Nanobody mutations at a glutathione S-transferase surface

Target, a glutathione S-transferase from the Terrabacteria group (possibly a single domain): MNTDPIYHITTRSDWRKARSSMLYHPSSLESEGFIHCSALNQVCSSARRHFYGQTGLVLLEIDPTVSGMKVQWENTTGGEELFPHLYGPLPVRAVLRVYDFPPNPDGNFSLPAGLPARGD

Starting nanobody, numbered sequentially along the chain: QVQLVESGGGSVQAGGSLRLSCVASGDTSSLKTMGWFRQAPGKEREGVAALITGIDITYYADSVKGRFTVSLDNAKNTVYLQMNSLKPEDTALYYCAAATSRAVYAFLRGNADYWGQGTQVTVSA

Here is the predicted structure of the unmutated complex.
């Protein structure tokens, strides 16, 4: 069982709504059936790929061991790299930390302060 | 096109068990979500159980969790609902359903592409 935290990038406004209802239910859960997450060492590349230059983002650090979490490590885009997908809404109690996640001046991303510089 | 045909319904006393079967035919390789719904007289149809084809992930309504098990036999294109510890409130017309997407929460709210005709389950006190 992999107990390392997994990570999810979303907007500050969507996270604020989730805190009010105690449950995070993004549109991908409805359209694709799961929430896109990353291992720590996948965060910045995922951010560049999907959020390049975008402001107003937060990075959620998630405990995958919370009861009821259905995490599947898979690739659904045809590549070989596996990503953690959460098949169900994310309960707010599973979120360990929330980091502001602004882009660098060049539009790429760096990990927030307080996270390891490299996945160990 | 996909056709779904249920069987295995019937009458049973409370505490008993039944196993429903649903045979899928046609373009079955397109199916990503399969599962079961039920409708009691005078009530809205509700999702009971679902699975995502190709991965070991299943979903259950709270009212049946721990008592019902959904499973798929790919070789027979058949989805099953094993119903144990049956209660009178489980009495309903049970439908098999399937969808071509993995949007399982939409599926469980009734957004399915294919539906069977239903099989009656009656649980007497």
């Amino acid at each position: 069982m992999n107990t390392d935290p997994i990570y999810h990038i979303t907007t500050r406004s969507d996270w604020r709504k989730a805190r009010s209802s105690m449950l995070y239910h993004p549109s991908s859960l409805e359209s694709e059936g799961f929430i896109h997450c990353s291992a720590l060492n996948q965060v910045c590349s995922s951010a560049r790929r999907h959020f390049y230059g975008q402001t107003g983002l937060v990075l959620l650090e998630i405990d995958p061991t919370v009861s009821g979490m259905k995490v599947q490590w898979e690739n659904t885009t045809g590549g070989e790299e596996l990503f953690p997908h959460l098949y169900g809404p994310l309960p707010v109690r599973a979120v360990l930390r929330v980091y502001d996640f602004p882009p660098n001046p060049d539009g790429n991303f760096s990990l927030p302060a307080g996270l390891p510089a490299r996945g160990d | 096109q996909v056709q779904l045909v249920e069987s295995g319904g019937g009458s049973v006393q409370a505490g008993g068990s039944l196993r429903l079967s649903c045979v899928a035919s046609g373009d079955t390789s397109s199916l990503k979500t399969m599962g079961w719904f039920r409708q009691a007289p005078g009530k809205e149809r509700e999702g009971v159980a679902a699975l995502i084809t190709g991965i070991d992930i299943t979903y259950y309504a709270d009212s049946v969790k721990g008592r019902f098990t959904v499973s798929l036999d790919n070789a027979k294109n058949t989805v099953y609902l094993q119903m144990n510890s049956l209660k009178p409130e489980d009495t309903a017309l049970y439908y098999c359903a399937a969808a071509t997407s993995r949007a399982v929460y939409a599926f469980l709210r009734g957004n399915a592409d294919y539906w069977g005709q239903g099989t009656q389950v009656t649980v007497s006190a």

The target site comprised helical residues Leu29, Glu30, Ser31 and Glu32, strand residues Gln72 and Glu74, and loop residues His25, Gly33, Lys70, Tyr87 and Gly88. All structures and binding effects were computed, not measured. Each step mutated the parent sequence, the best design up to that point, and was compared with it.

Step 1 combined Y59F in CDR2 with A103L and Y105L in CDR3, and was predicted to make the binder far more potent. The starting nanobody had no reliable placement. Now Phe59 lay against target Lys70 and Tyr87, Leu103 against Glu32, and Leu105 against Leu29. Nonpolar packing probably anchored both loops, and the trio was carried forward.

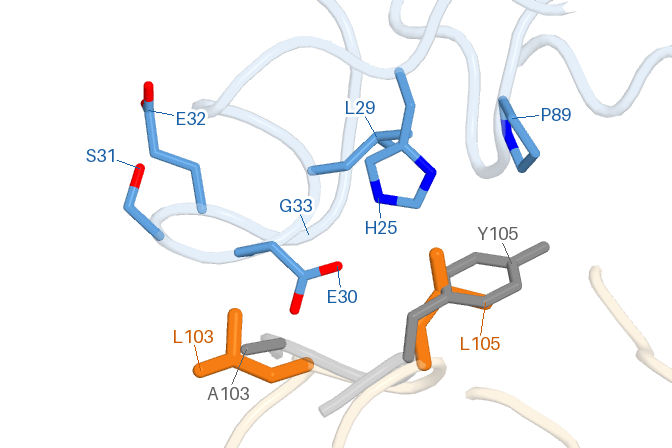
Y105L and A103L near target Leu29 and Glu32, with old side chains gray, new ones orange and target residues blue. In every panel, a dashed line is a polar contact in that particular model; a bond that most other predictions lack is treated as absent in the text.

With I55Y, T58R and L103F in step 2, the modelled binder engaged much less readily and lost its defined position. Ile55 had rested on target Gln72 and Tyr87, Thr58 had grazed Lys70, and Leu103 had met Glu32. All three replacements were bulkier, so crowding was plausible.

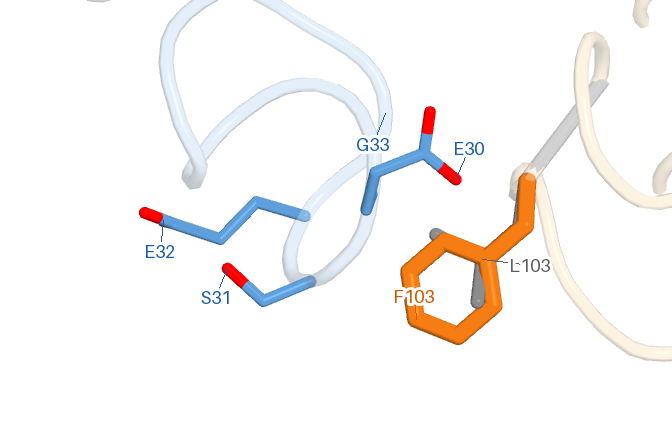
L103F overlaid on the parent pose, near target Ser31 and Glu32.

For I52N, I55V and L105S in step 3, the computed outcome was a large loss. Ile52 and Ile55 had both covered target Tyr87, and Leu105 had covered Leu29. Smaller or more polar side chains probably stripped away this hydrophobic contact, and no convincing complex formed.

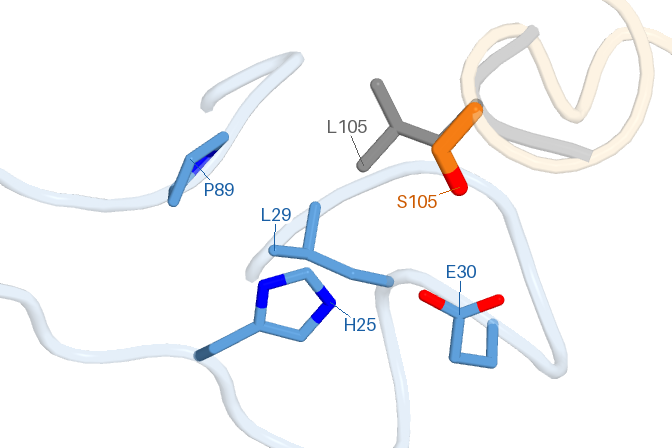
L105S overlaid on the parent pose, near target Leu29 and Glu30.

Step 4, the reversion F59Y, lowered predicted potency. Tyr59 still lay on target Lys70 and Tyr87 and added a hydrogen bond to the Tyr87 backbone, while the binder's Thr58 backbone gained one to Lys70. The contacts did not explain the loss, though burying a hydroxyl can cost more than its bond repays.

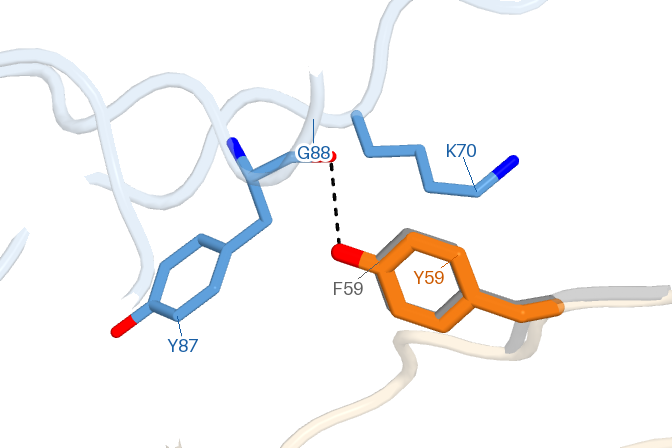
F59Y beside target Lys70, Tyr87 and Gly88.

Carrying I52L, V104W and D113A, the step 5 binder was expected to bind more readily. Leu52 took over the contact with target Tyr87. Where Val104 had made no lasting contact, Trp104 lay over Gly33 and Gly88 and hydrogen-bonded to the Gly33 backbone. Position 113 stayed off the interface, and the Thr58 backbone bonded to target Lys70. Glycines leave room for a broad ring, making Trp104 a likely but unproven contributor. This became the parent sequence.

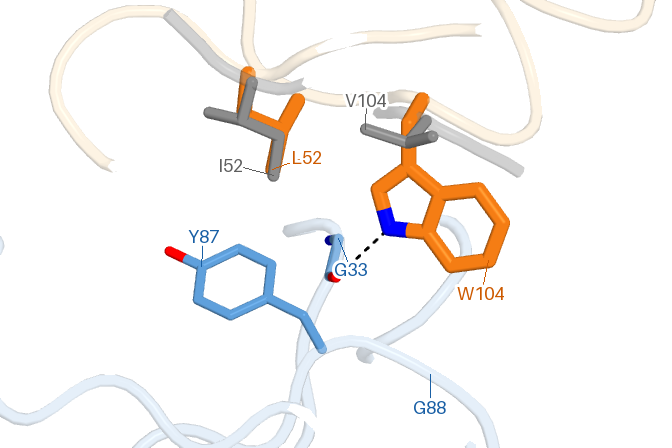
V104W and I52L by target Gly33, Tyr87 and Gly88.

The result of L52M, L103R and R109A in step 6 was a drop in predicted engagement. Met52 no longer held target Tyr87, Arg103 shifted from Glu32 to Glu30 and Ser31, and Ala109 gave up the salt bridge from Arg109 to Glu30. Despite the acidic surroundings, Arg103 formed no bridge of its own.

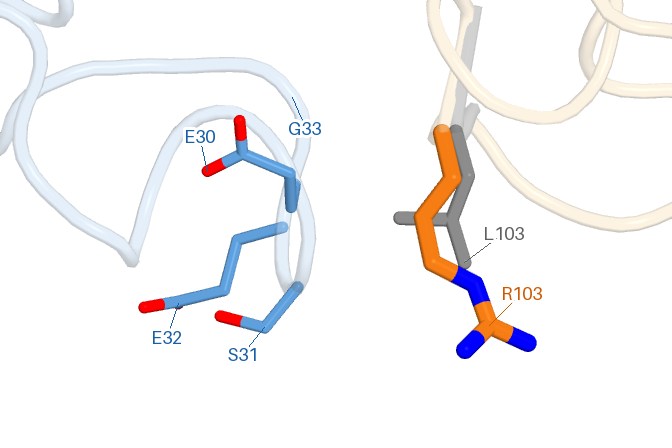
L103R near target Glu30, Ser31 and Glu32.

I57L, T58Q and W104Y, in step 7, left the binder far less potent in the model. Leu57 preserved the packing on target Lys70 and Tyr87, but Gln58 only brushed Lys70, without the backbone hydrogen bond. Tyr104 sat on Gly33 and Tyr87 and bonded to the backbone of Gly88 instead of Gly33. Its smaller ring may have fitted less well.

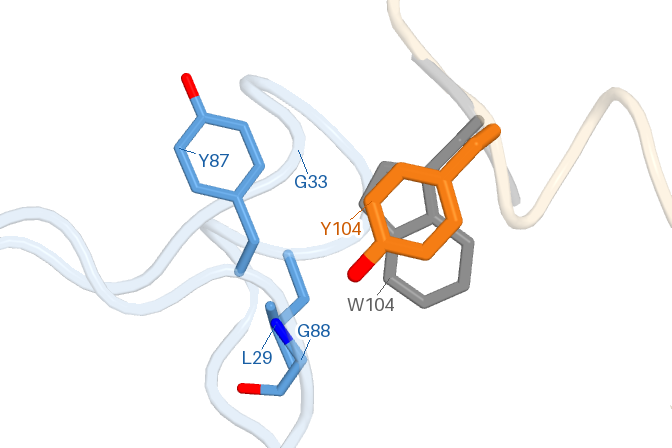
W104Y among target Gly33, Tyr87 and Gly88.

After I57L, F59Y and L105K in step 8, the binder was predicted to bind much less readily, with no settled pose. Ile57 and Phe59 had both touched target Tyr87. Tyr59 had already fared worse alone, and lysine was probably a poor substitute for Leu105 against the nonpolar target Leu29.

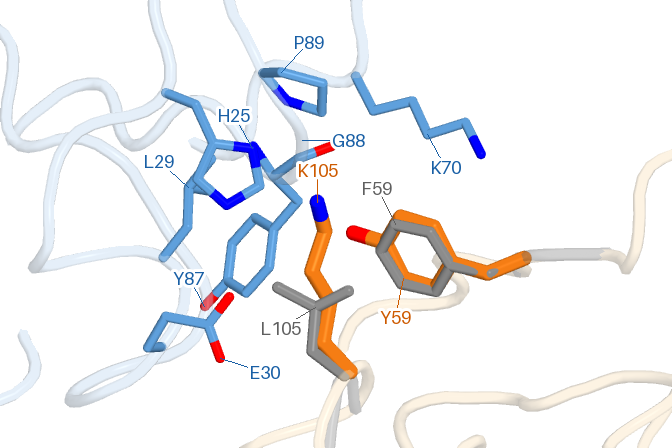
L105K and F59Y overlaid on the parent pose, near target Leu29, Lys70 and Tyr87.

Step 9 brought L52T, F59Y and R102K, and computed engagement fell sharply, leaving the placement uncertain. Leu52 and Phe59 had flanked target Tyr87, while Arg102 had hydrogen-bonded to it and formed a salt bridge with Glu74. Lysine kept the charge but lacked arginine's branched tip, which may have been needed to reach both partners.

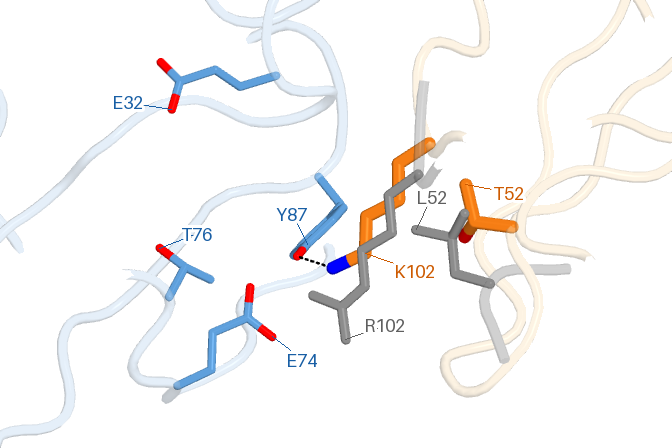
R102K and L52T near target Glu74 and Tyr87.

In step 10, the CDR2 mutation D56N raised predicted potency and joined the parent sequence. Neither Asp56 nor Asn56 touched the target consistently, so direct contacts offered no explanation. Removing a negative charge may have eased the approach to a glutamate-rich site.

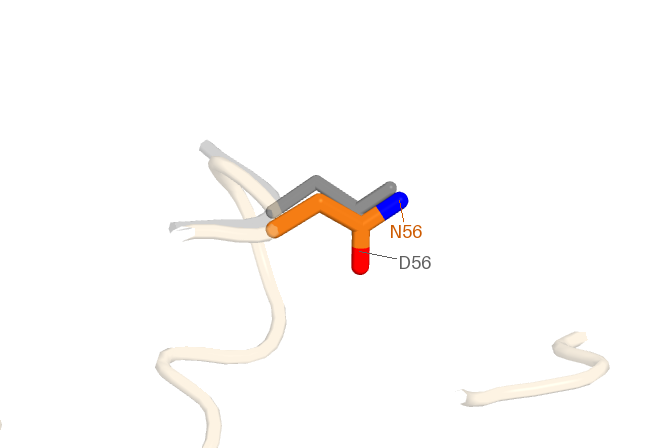
D56N, with no target residue close enough to be drawn.

With R102T alone in step 11, the modelled binder attached less readily. The short, neutral threonine lost both the salt bridge to target Glu74 and the hydrogen bond to Tyr87, and merely skimmed Glu32. This single mutation suggested that the reach and charge of Arg102 mattered.

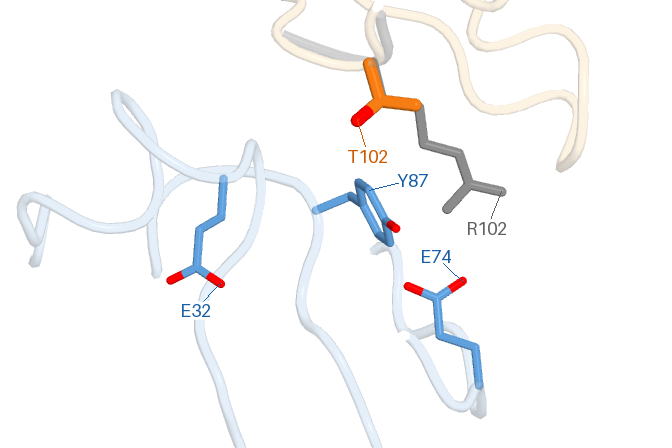
R102T near target Glu32, Glu74 and Tyr87.

The predicted outcome of R109K in step 12 was essentially no change, and the parent sequence was retained. Lys109 made no persistent contact where Arg109 had paired with target Glu30. That salt bridge therefore seemed dispensable, at least with a positive charge still present.

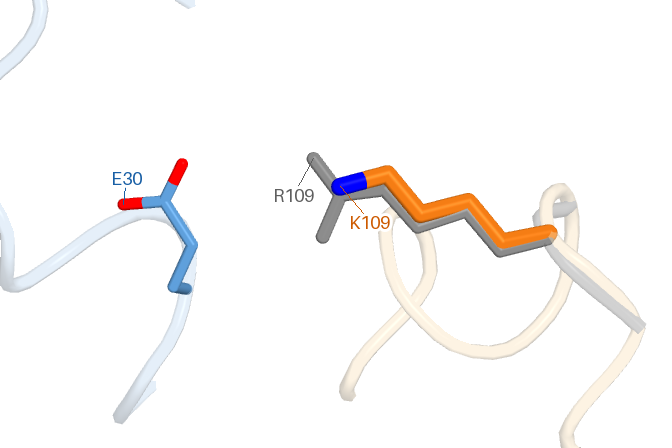
R109K near target Glu30.

R102D, L103W and R109A made the step 13 binder far less potent by prediction, and it found no dependable pose. Both arginine bridges were removed, and Asp102 risked repelling target Glu74. Tryptophan may also have been too large for the space Leu103 filled beside Glu32.

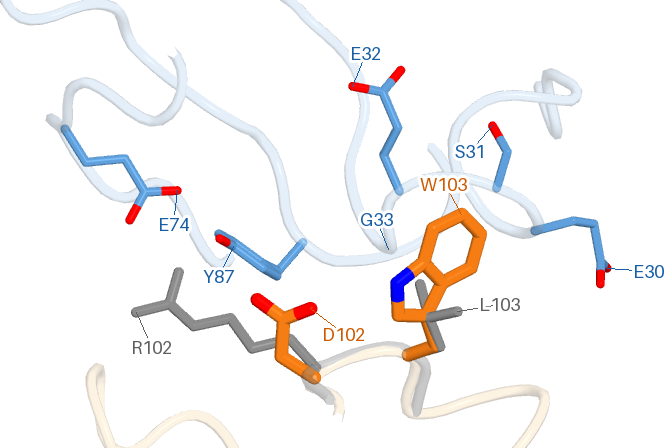
L103W and R102D overlaid on the parent pose, near target Glu32, Glu74 and Tyr87.

Given R102V, L103I and R109N in step 14, the binder was expected to bind much less readily. Ile103 stayed on target Glu32 and added Ser31, but Val102 hardly reached Glu32 and Asn109 left Glu30. Steps 11 and 12 pointed to the lost links from Arg102 to Glu74 and Tyr87 as one likely cause.

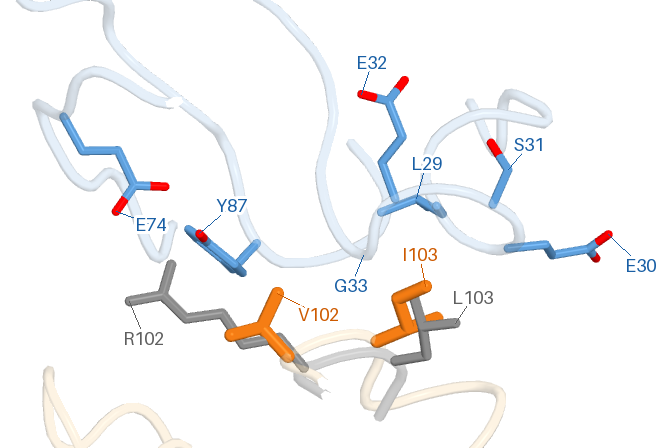
L103I and R102V near target Ser31, Glu32, Glu74 and Tyr87.

For T58N, F59W and R102L in step 15, the model gave a large loss and no clear binding mode. Thr58 had bonded to target Lys70 through its backbone, and Phe59 had leaned on Tyr87, where tryptophan may have been too bulky. Leucine could not reproduce the polar bonds of Arg102.

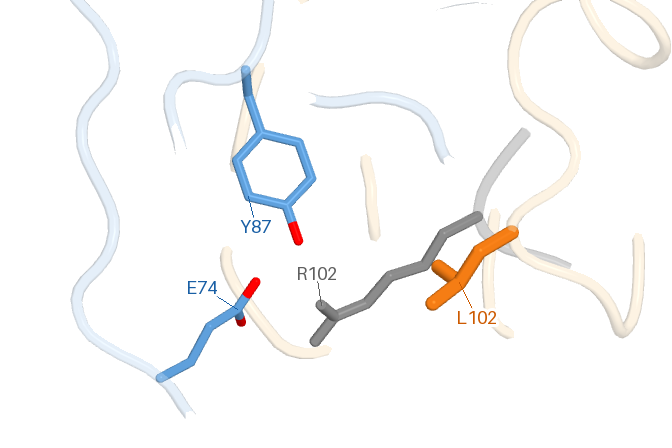
R102L overlaid on the parent pose, near target Glu74 and Tyr87.

Step 16 introduced L103I, W104Y and R109E, which reduced predicted potency. Ile103 touched target Ser31 as well as Glu32. Tyr104 covered Gly33 and Gly88 but lacked the tryptophan's hydrogen bond, and Glu109 replaced the bridge to Glu30 with a like charge. Either of those two changes could have contributed.

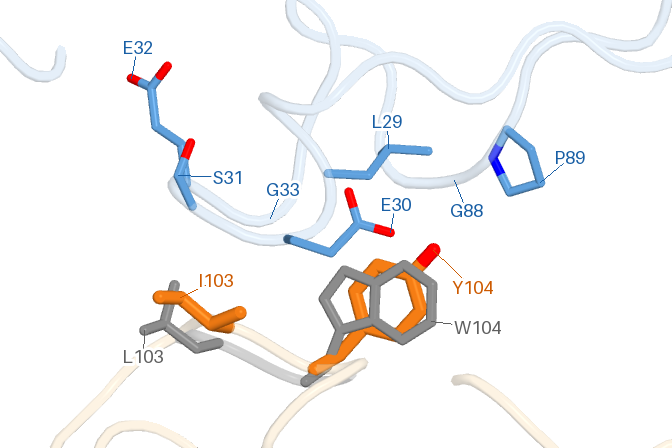
L103I and W104Y near target Ser31, Glu32, Gly33 and Gly88.

With I55V, I57E and L103H in step 17, the binder was predicted to bind far less readily, and its position was unresolved. Ile55 had met target Gln72 and Tyr87, Ile57 had met Lys70 and Tyr87, and Leu103 had met Glu32. Glutamate might have paired with Lys70, but the loss of nonpolar surface apparently weighed more.

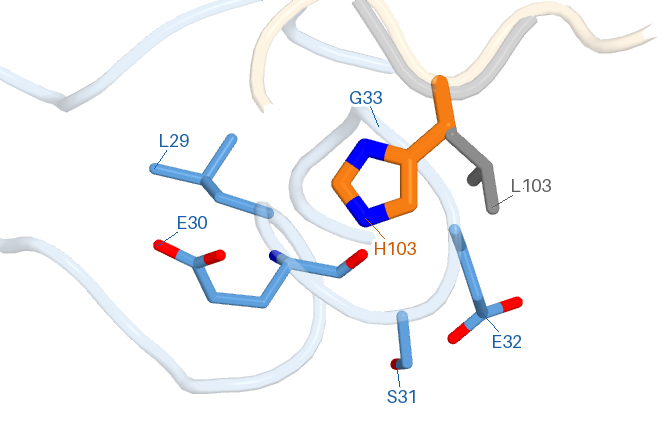
L103H overlaid on the parent pose, near target Ser31 and Glu32.

The best design came from step 10 and carried I52L, D56N, Y59F, A103L, V104W, Y105L and D113A. It had a confidently modelled interface and was predicted to bind far better than the start.

Final sequence: QVQLVESGGGSVQAGGSLRLSCVASGDTSSLKTMGWFRQAPGKEREGVAALLTGINITFYADSVKGRFTVSLDNAKNTVYLQMNSLKPEDTALYYCAAATSRLWLAFLRGNAAYWGQGTQVTVSA

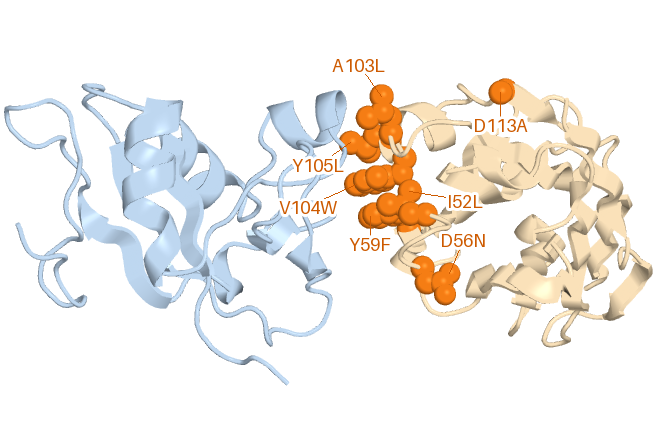
The final complex, with the target pale blue, the binder pale orange and side chains that differ from the start as orange spheres.

Overall, the predictions favored a nonpolar CDR2 cluster of Leu52, Ile55, Ile57 and Phe59 around target Tyr87, with the Thr58 backbone bonded to Lys70. In CDR3 they favored Arg102 linking target Glu74 and Tyr87, a broad Trp104 ring over Gly33 and Gly88, and medium-sized aliphatic side chains, with Leu103 on Glu32 and Leu105 on Leu29 and Glu30. Binder position 109 accepted arginine or lysine, and position 56 did better with neutral asparagine than aspartate.

Single mutations argued against tyrosine at binder position 59 and threonine at 102. Less directly, combined mutations argued against any other loss of Arg102, polar side chains at 52, 57 or 105, aromatic or charged ones at 103, and tyrosine at 104.